Designing a minibinder for an ATP-grasp domain protein

The binder covers a patch of helices and neighboring loops, where hydrophobic side chains lie among charged and polar ones, on an ATP-grasp domain-containing protein from the Terrabacteria group.

Target sequence, possibly a single domain: MSYKNTFILISEDSPVESAVIPMSRKEKATIASIEYELIYNNPYKYTQDDVQFQTYVIKNEIESDQLDELREQFFSKPKACFRASPLVKKYGWGIHYNEEGKVSIYEMNSRPYHQFLHSDETTILKGMRSKRK

Starting 67-residue binder: NPLIRRLRREERRILRFLRRMIRRVRRQAGGKDDPAARRLIEALQRLMIRVRIPFTEEVQEIQRQQQ

The two are predicted to dock like this:
Amino acid sequence: MSYKNTFILISEDSPVESAVIPMSRKEKATIASIEYELIYNNPYKYTQDDVQFQTYVIKNEIESDQLDELREQFFSKPKACFRASPLVKKYGWGIHYNEEGKVSIYEMNSRPYHQFLHSDETTILKGMRSKRK
Amino acid sequence: NPLIRRLRREERRILRFLRRMIRRVRRQAGGKDDPAARRLIEALQRLMIRVRIPFTEEVQEIQRQQQ
């Protein structure tokens, strides 16, 4: 279950004025840093589900020999869509789904970001607000 | 599966090496917030993520081929 031909804008309460590359201040990688590395370096290679599952595996340092079963388990419960991603909420990266539901990210204030925002052929959604902080 | 076990051993070896390098950089900085050391640690952390991605994909591919 994923969006197609959709661009998720940065959240209205985003704290940044330009895109920031997510970095961990601790030893463990953060969700944002993993999503960034997956998507930025692999435009339109992965679906939302692919990114979410690989992020889960990498974040939790999972070394299972049965990733197919783990994937079924992981998606047995609902997952938030990328409107909830820290990339749109905190780091200034819009997320685009192509016609196959595969994703790429684009910096706020960039030319491609503005082109998607003003496209009549692209569904526009806003990132979720960070209500509690 | 012996092929997946081999991949996991290789992955562990590479990640262990990168973790050791991060600890060495921190020790050489003496616990201080040195900008050059911080940039190097950040690059190594990004590399650890970039290492995990293809190993995870390869394990998934092997499992698909066994169906």

Every structure and outcome here is a computed prediction, not a laboratory measurement. Each round alters the baseline, the best design so far. Residues are the binder's unless marked as the target's.

Round 1. Phe17, in the first helix, has no stable target contact. Is Phe17 to Arg predicted to make a better, worse or equivalent binder?

Result: Equivalent, so the baseline stays. Arginine finds no lasting partner either, probably because this position lies outside the interface.

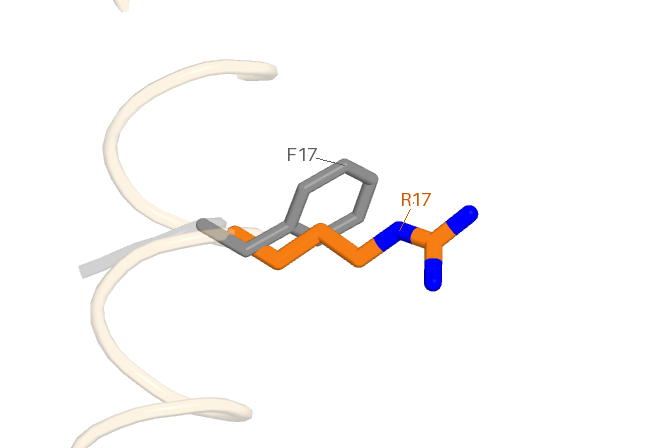
Phe17 to Arg, with the old side chain gray and the new orange; target residues, blue in close-ups, are too distant to appear. Throughout, dashed lines are the polar contacts of just the one model drawn; the text counts only contacts that most of the models share.

Round 2. Arg5 has no stable contact, Arg26 pairs with target Glu27, Glu42 touches target Met23, and Ile49 nestles among target Ala29, Ser33, Ile34 and Glu37. Do Arg5 to Leu, Arg26 to Glu, Glu42 to Asp and Ile49 to Leu improve or worsen predicted binding?

Result: They worsen it greatly. Asp42 and Leu49 keep the same partners, but the Arg26 salt bridge disappears and Thr56 leaves target Gln54. Charge reversal or altered packing could be responsible.

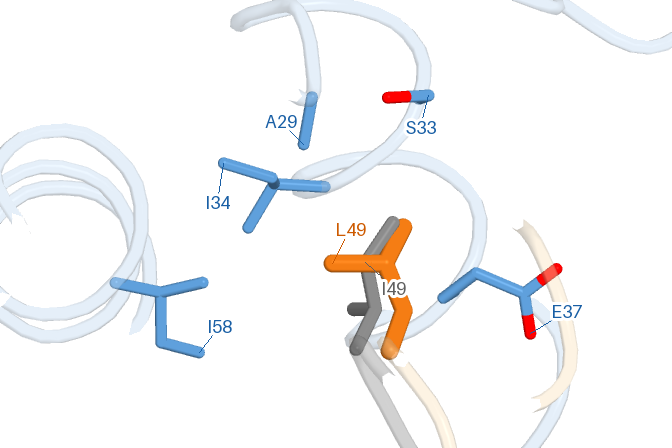
Ile49 to Leu beside target Ala29, Ser33, Ile34 and Glu37.

Round 3. Arg5 lacks a steady partner, Arg19 grazes target Glu61, Arg26 pairs with target Glu27, and Arg52 rests on target Ile58. How is modelled binding affected by Arg5 to Val, Arg19 to Phe, Arg26 to Leu and Arg52 to Glu?

Result: Very negatively; the binder cannot be placed reliably. Removing four arginines plausibly reduces attraction to the target's glutamates.

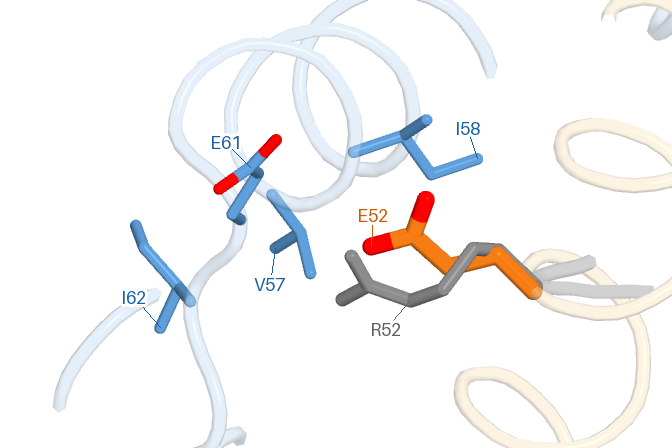
Arg52 to Glu, overlaid on the baseline pose, near target Ile58 and Glu61.

Round 4. Arg8, in the first helix, lies against target Glu63 and hydrogen-bonds to the backbone of target Ser64. Does predicted binding get worse or better with Arg8 to Tyr?

Result: Better, most likely, and this becomes the baseline. Tyrosine keeps both interactions and adds packing against target Ser64. Its ring probably fits this loop more snugly while still offering a hydrogen-bonding group. Elsewhere, Arg52 gains a backbone hydrogen bond to target Ile58, and Gln45 shifts from target Lys26 to Ser24.

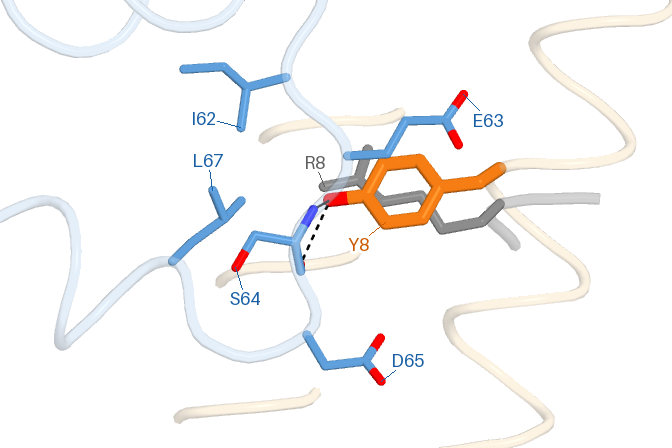
Arg8 to Tyr beside target Glu63 and Ser64.

Round 5. Glu11 sits near like-charged target Glu63, Glu42 touches target Met23, Arg50 pairs with target Glu37, and Gln63 hydrogen-bonds to the target backbone at Asp65, Leu67 and Asp68. Would you expect Glu11 to Asp, Glu42 to Asp, Arg50 to Phe and Gln63 to His to help engagement?

Result: No, they should hinder it severely, and no dependable pose emerges. Losing the salt bridge and disturbing the backbone bonds may both contribute.

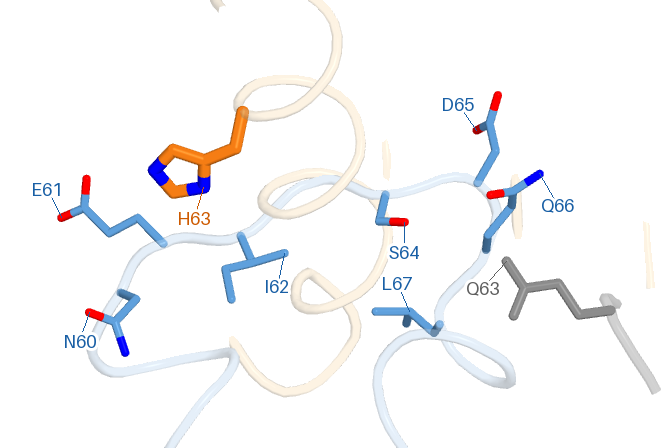
Gln63 to His, overlaid on the baseline pose, near target Asp65, Gln66 and Leu67.

Round 6. Ile53, in the second helix, presses against target Leu38. Is Ile53 to Leu predicted to be better, worse or equivalent?

Result: Worse. Leucine still reaches target Leu38, but Arg46, Thr56 and Glu57 lose packing against target Ile21, Gln54 and Tyr46, respectively. The two side chains are equal in size, so isoleucine's branching may seat the helix better.

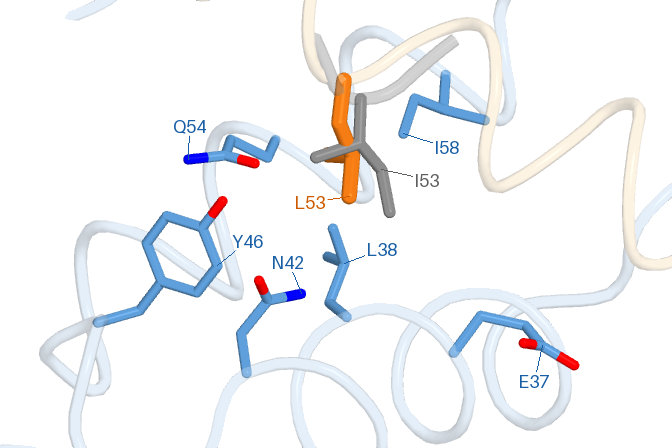
Ile53 to Leu beside target Glu37, Leu38 and Tyr46.

Round 7. Arg26 pairs with target Glu27, Ile53 meets target Leu38, Glu57 bonds with target Lys45 and Tyr46, and Gln63 holds the target backbone. Do Arg26 to His, Ile53 to Lys, Glu57 to Ala and Gln63 to Ile improve or worsen predicted binding?

Result: They worsen it sharply, leaving the placement uncertain. Likely costs include a charge at a hydrophobic contact and the removal of polar bonding groups.

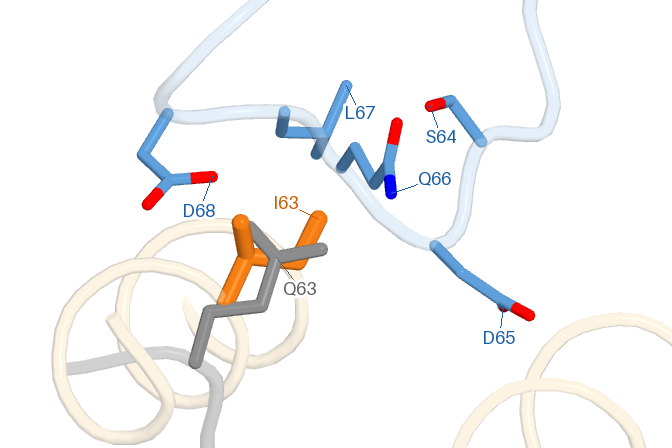
Gln63 to Ile, overlaid on the baseline pose, near target Asp65, Leu67 and Asp68.

Round 8. Tyr8 and Arg12 both contact target Glu63, Ile53 meets target Leu38, and Gln63 grips the backbone around target Leu67. How is modelled binding affected by Tyr8 to Gly, Arg12 to Lys, Ile53 to His and Gln63 to Arg?

Result: Very negatively, with no trustworthy arrangement of the complex. Glycine removes the ring and may loosen the helix, though its effect cannot be separated from the others.

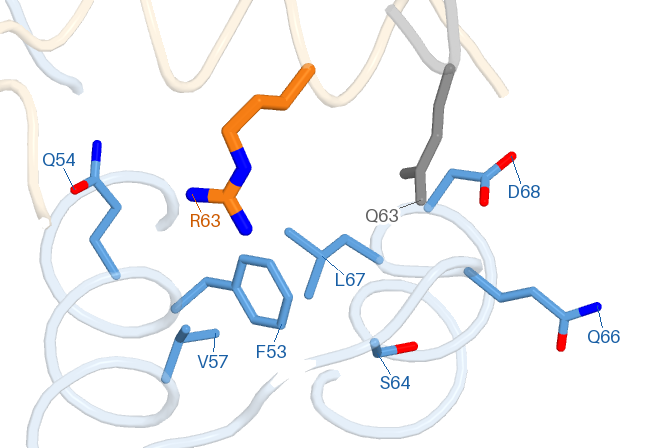
Gln63 to Arg, overlaid on the baseline pose, near target Gln66, Leu67 and Asp68.

Round 9. Gln45, in the second helix, touches target Ser24. Does predicted binding get worse or better with Gln45 to Lys?

Result: Most likely neither, and the baseline stands. Lysine hydrogen-bonds to the backbone of target Ser24 and Lys26, perhaps only replacing bonds otherwise made with water.

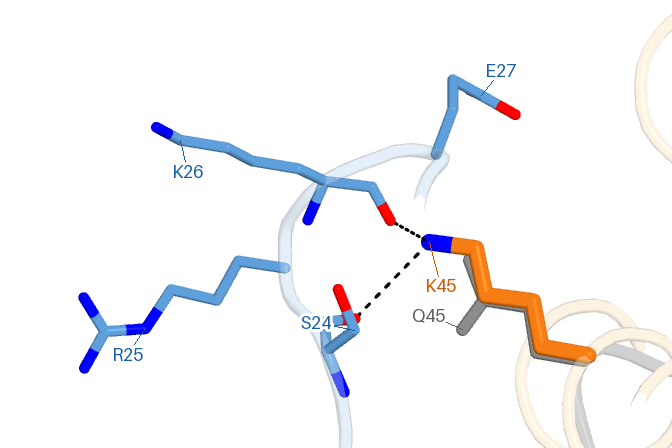
Gln45 to Lys beside target Ser24 and Lys26.

Round 10. Thr56, further along that helix, rests against target Gln54. Would you expect Thr56 to Leu to help engagement?

Result: No, predicted engagement seems unaffected, so threonine stays. Leucine additionally reaches target Val57 and Ile58, but losses elsewhere, including the Arg26 salt bridge to target Glu27, may offset this.

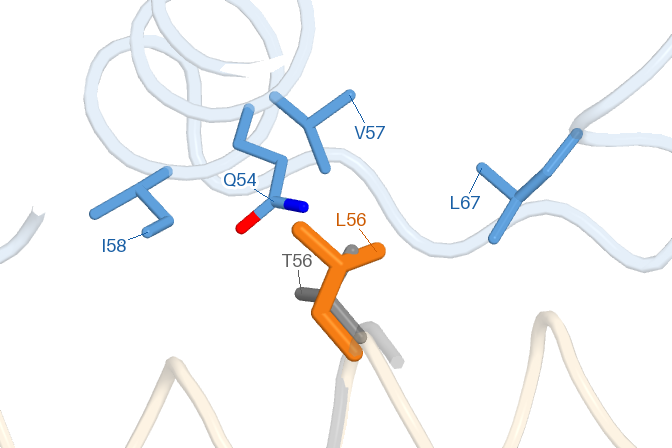
Thr56 to Leu beside target Gln54, Val57 and Ile58.

Round 11. Asn1, at the binder's tip, just brushes target Asp65. Is Asn1 to Lys predicted to be better, worse or equivalent?

Result: Equivalent, and it is not kept. Lysine's contact is just as marginal, probably too peripheral to matter, although Arg52 gains a salt bridge to target Glu61.

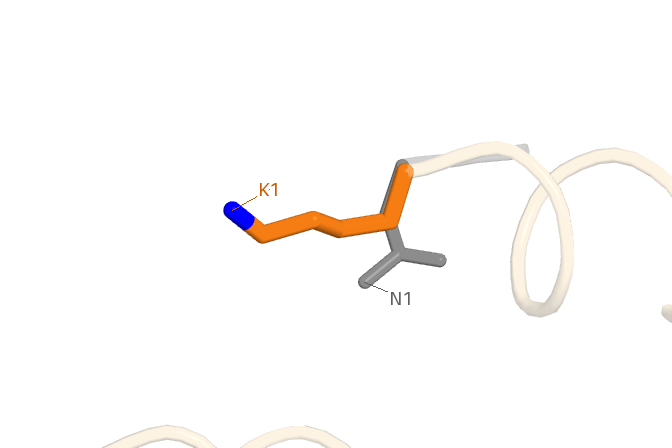
Asn1 to Lys, with no target residue near enough to draw.

Round 12. Tyr8 lies on target Glu63 and Ser64, Thr56 on target Gln54, and Gln60 and Gln63 on target Leu67. Do Tyr8 to Asn, Thr56 to Ser, Gln60 to Asp and Gln63 to Ile improve or worsen predicted binding?

Result: They worsen it greatly, and the pose is unresolved. Three side chains shrink, and isoleucine cannot make glutamine's side-chain hydrogen bonds, so several losses probably add up.

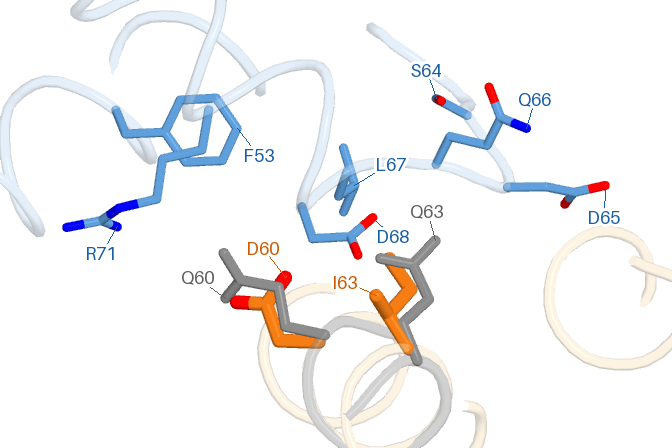
Gln63 to Ile and Gln60 to Asp, overlaid on the baseline pose, near target Phe53, Leu67 and Asp68.

Round 13. Tyr8 covers target Glu63 and Ser64, Arg19 grazes target Glu61, Glu42 touches target Met23, and Arg50 pairs with target Glu37. How is modelled binding affected by Tyr8 to His, Arg19 to Ser, Glu42 to Tyr and Arg50 to Asn?

Result: Negatively. His8 keeps the hydrogen bond to target Ser64 but loses packing there, Ser19 has no steady partner, and Tyr42 still meets target Met23. Asn50 trades the salt bridge for hydrogen bonds to target Glu37 and Asn41. The smaller ring and lost charge pair are plausible causes.

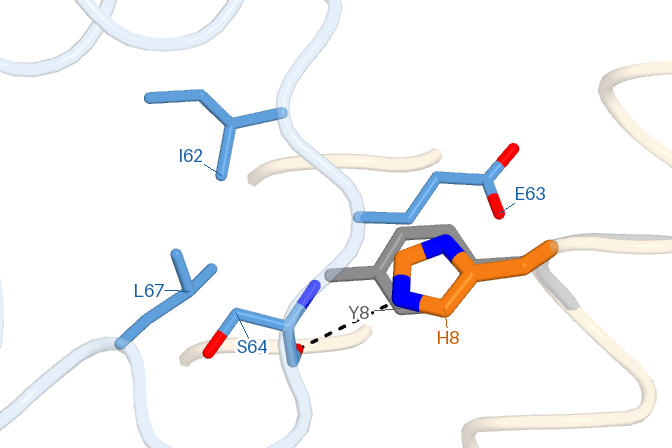
Tyr8 to His beside target Glu63 and Ser64.

Round 14. Glu11 sits near target Glu63, Gln45 touches target Ser24, Thr56 meets target Gln54, and Gln63 bonds to the target backbone at Asp65, Leu67 and Asp68. Does predicted binding get worse or better with Glu11 to Lys, Gln45 to Lys, Thr56 to Leu and Gln63 to Glu?

Result: Better, most likely, and all four enter the baseline. Lys11 forms a salt bridge with target Glu63, while Lys45 and Leu56 repeat their contacts from rounds 9 and 10. The binder's new Glu63 keeps the backbone bonds to target Leu67 and Asp68, despite the latter's like charge. Since Lys45 and Leu56 were each neutral alone, turning repulsion into attraction at position 11 is an appealing explanation, but no variant isolates it.

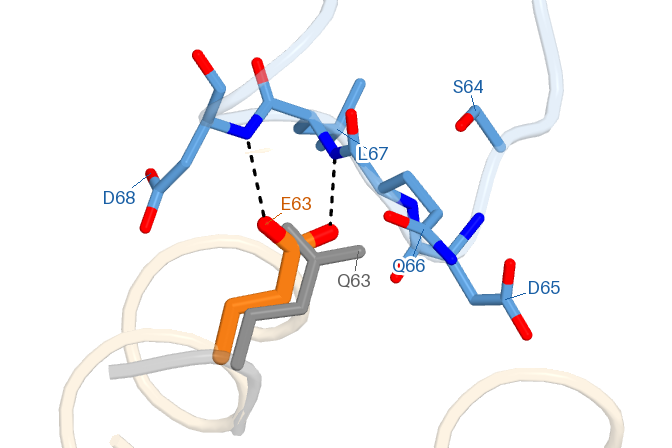
Gln63 to Glu beside target Gln66, Leu67 and Asp68.

Round 15. Lys32, in the binder's connecting loop, makes no lasting target contact. Would you expect Lys32 to Arg to help engagement?

Result: No, modelled engagement looks unchanged, and lysine stays. Arginine keeps the charge and also lacks a partner. Arg19 and Arg52 lose salt bridges to target Glu61, and the contacts do not explain why that costs so little.

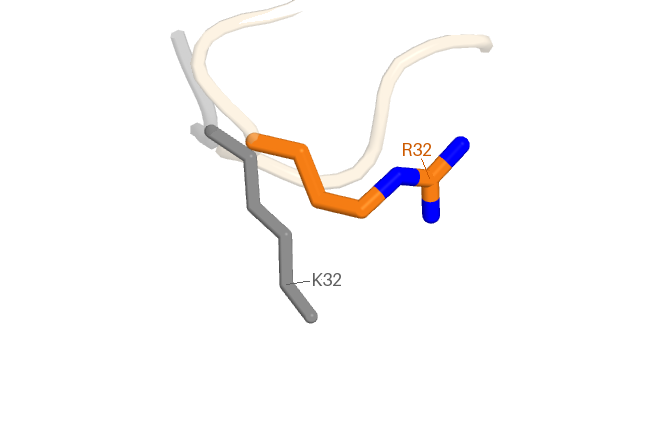
Lys32 to Arg, with no target residue near enough to draw.

Round 16. Tyr8 and Arg12 contact target Glu63, Ile49 nestles by target Ala29 and Ile34, and Gln60 skims target Phe53, Gln54 and Leu67. Are Tyr8 to Thr, Arg12 to Lys, Ile49 to Gln and Gln60 to Pro predicted to make a better, worse or equivalent binder?

Result: A far worse one, without a convincing pose. Proline may disrupt the second helix, while the lost ring and a polar residue at position 49 could weaken packing.

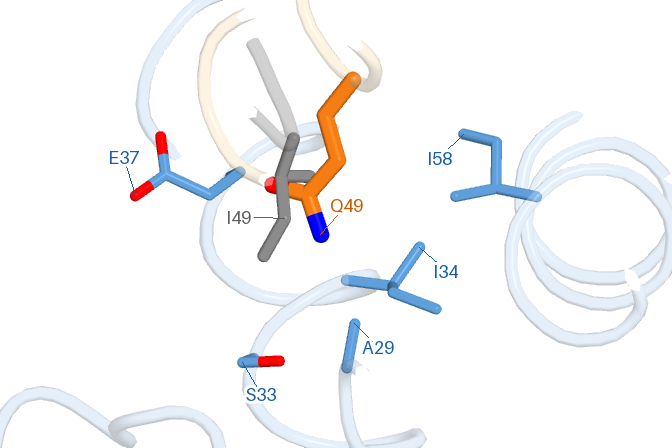
Ile49 to Gln beside target Ala29, Ser33, Ile34 and Glu37.

Round 17. Asn1 brushes target Asp65, Ile49 sits against target Ala29 and Ile34, and Arg19 and Arg52 pair with target Glu61. Do Asn1 to Phe, Arg19 to Asn, Ile49 to Asn and Arg52 to Lys improve or worsen predicted binding?

Result: They worsen it greatly, and the binder's position becomes unclear. Lost hydrophobic packing and weaker charge pairing may share the blame.

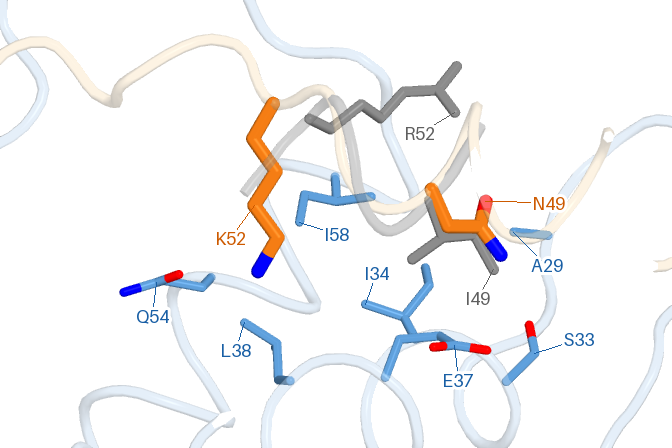
Ile49 to Asn and Arg52 to Lys, overlaid on the baseline pose, near target Ile34, Glu37 and Ile58.

The best design comes from round 14 and carries Arg8 to Tyr, Glu11 to Lys, Gln45 to Lys, Thr56 to Leu and Gln63 to Glu. It is predicted to bind far better than the start, with a confidently modelled interface.

Final sequence: NPLIRRLYREKRRILRFLRRMIRRVRRQAGGKDDPAARRLIEALKRLMIRVRIPFLEEVQEIERQQQ

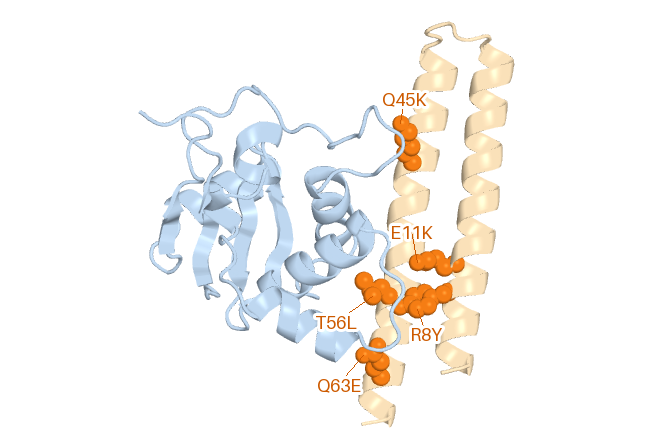
The final complex, with the target pale blue, the binder pale orange and side chains that differ from the start as orange spheres.

What does this target want from a binder? On the first helix, the predictions favor tyrosine at position 8 against target Glu63 and Ser64, the only gain traced to a single substitution. The favored design also presents positive side chains at 11, 12 and 19 to target Glu63 and Glu61.

On the second helix, they favor isoleucine at 53 against target Leu38, and probably at 49 against target Ile34, though 49 was only changed alongside other positions. Around these, Arg46 and Arg50 pair with target Glu37, Arg52 with target Glu61, and Glu57 with target Lys45. Glutamine or glutamate at 63 bonds to the target backbone. Position 45 accepts glutamine or lysine, and 56 threonine or leucine.

The predictions argue against even leucine at 53. Less directly, they discourage polar residues at 49, small residues at 8, proline within the second helix, and stripping the arginines that face the target's glutamates.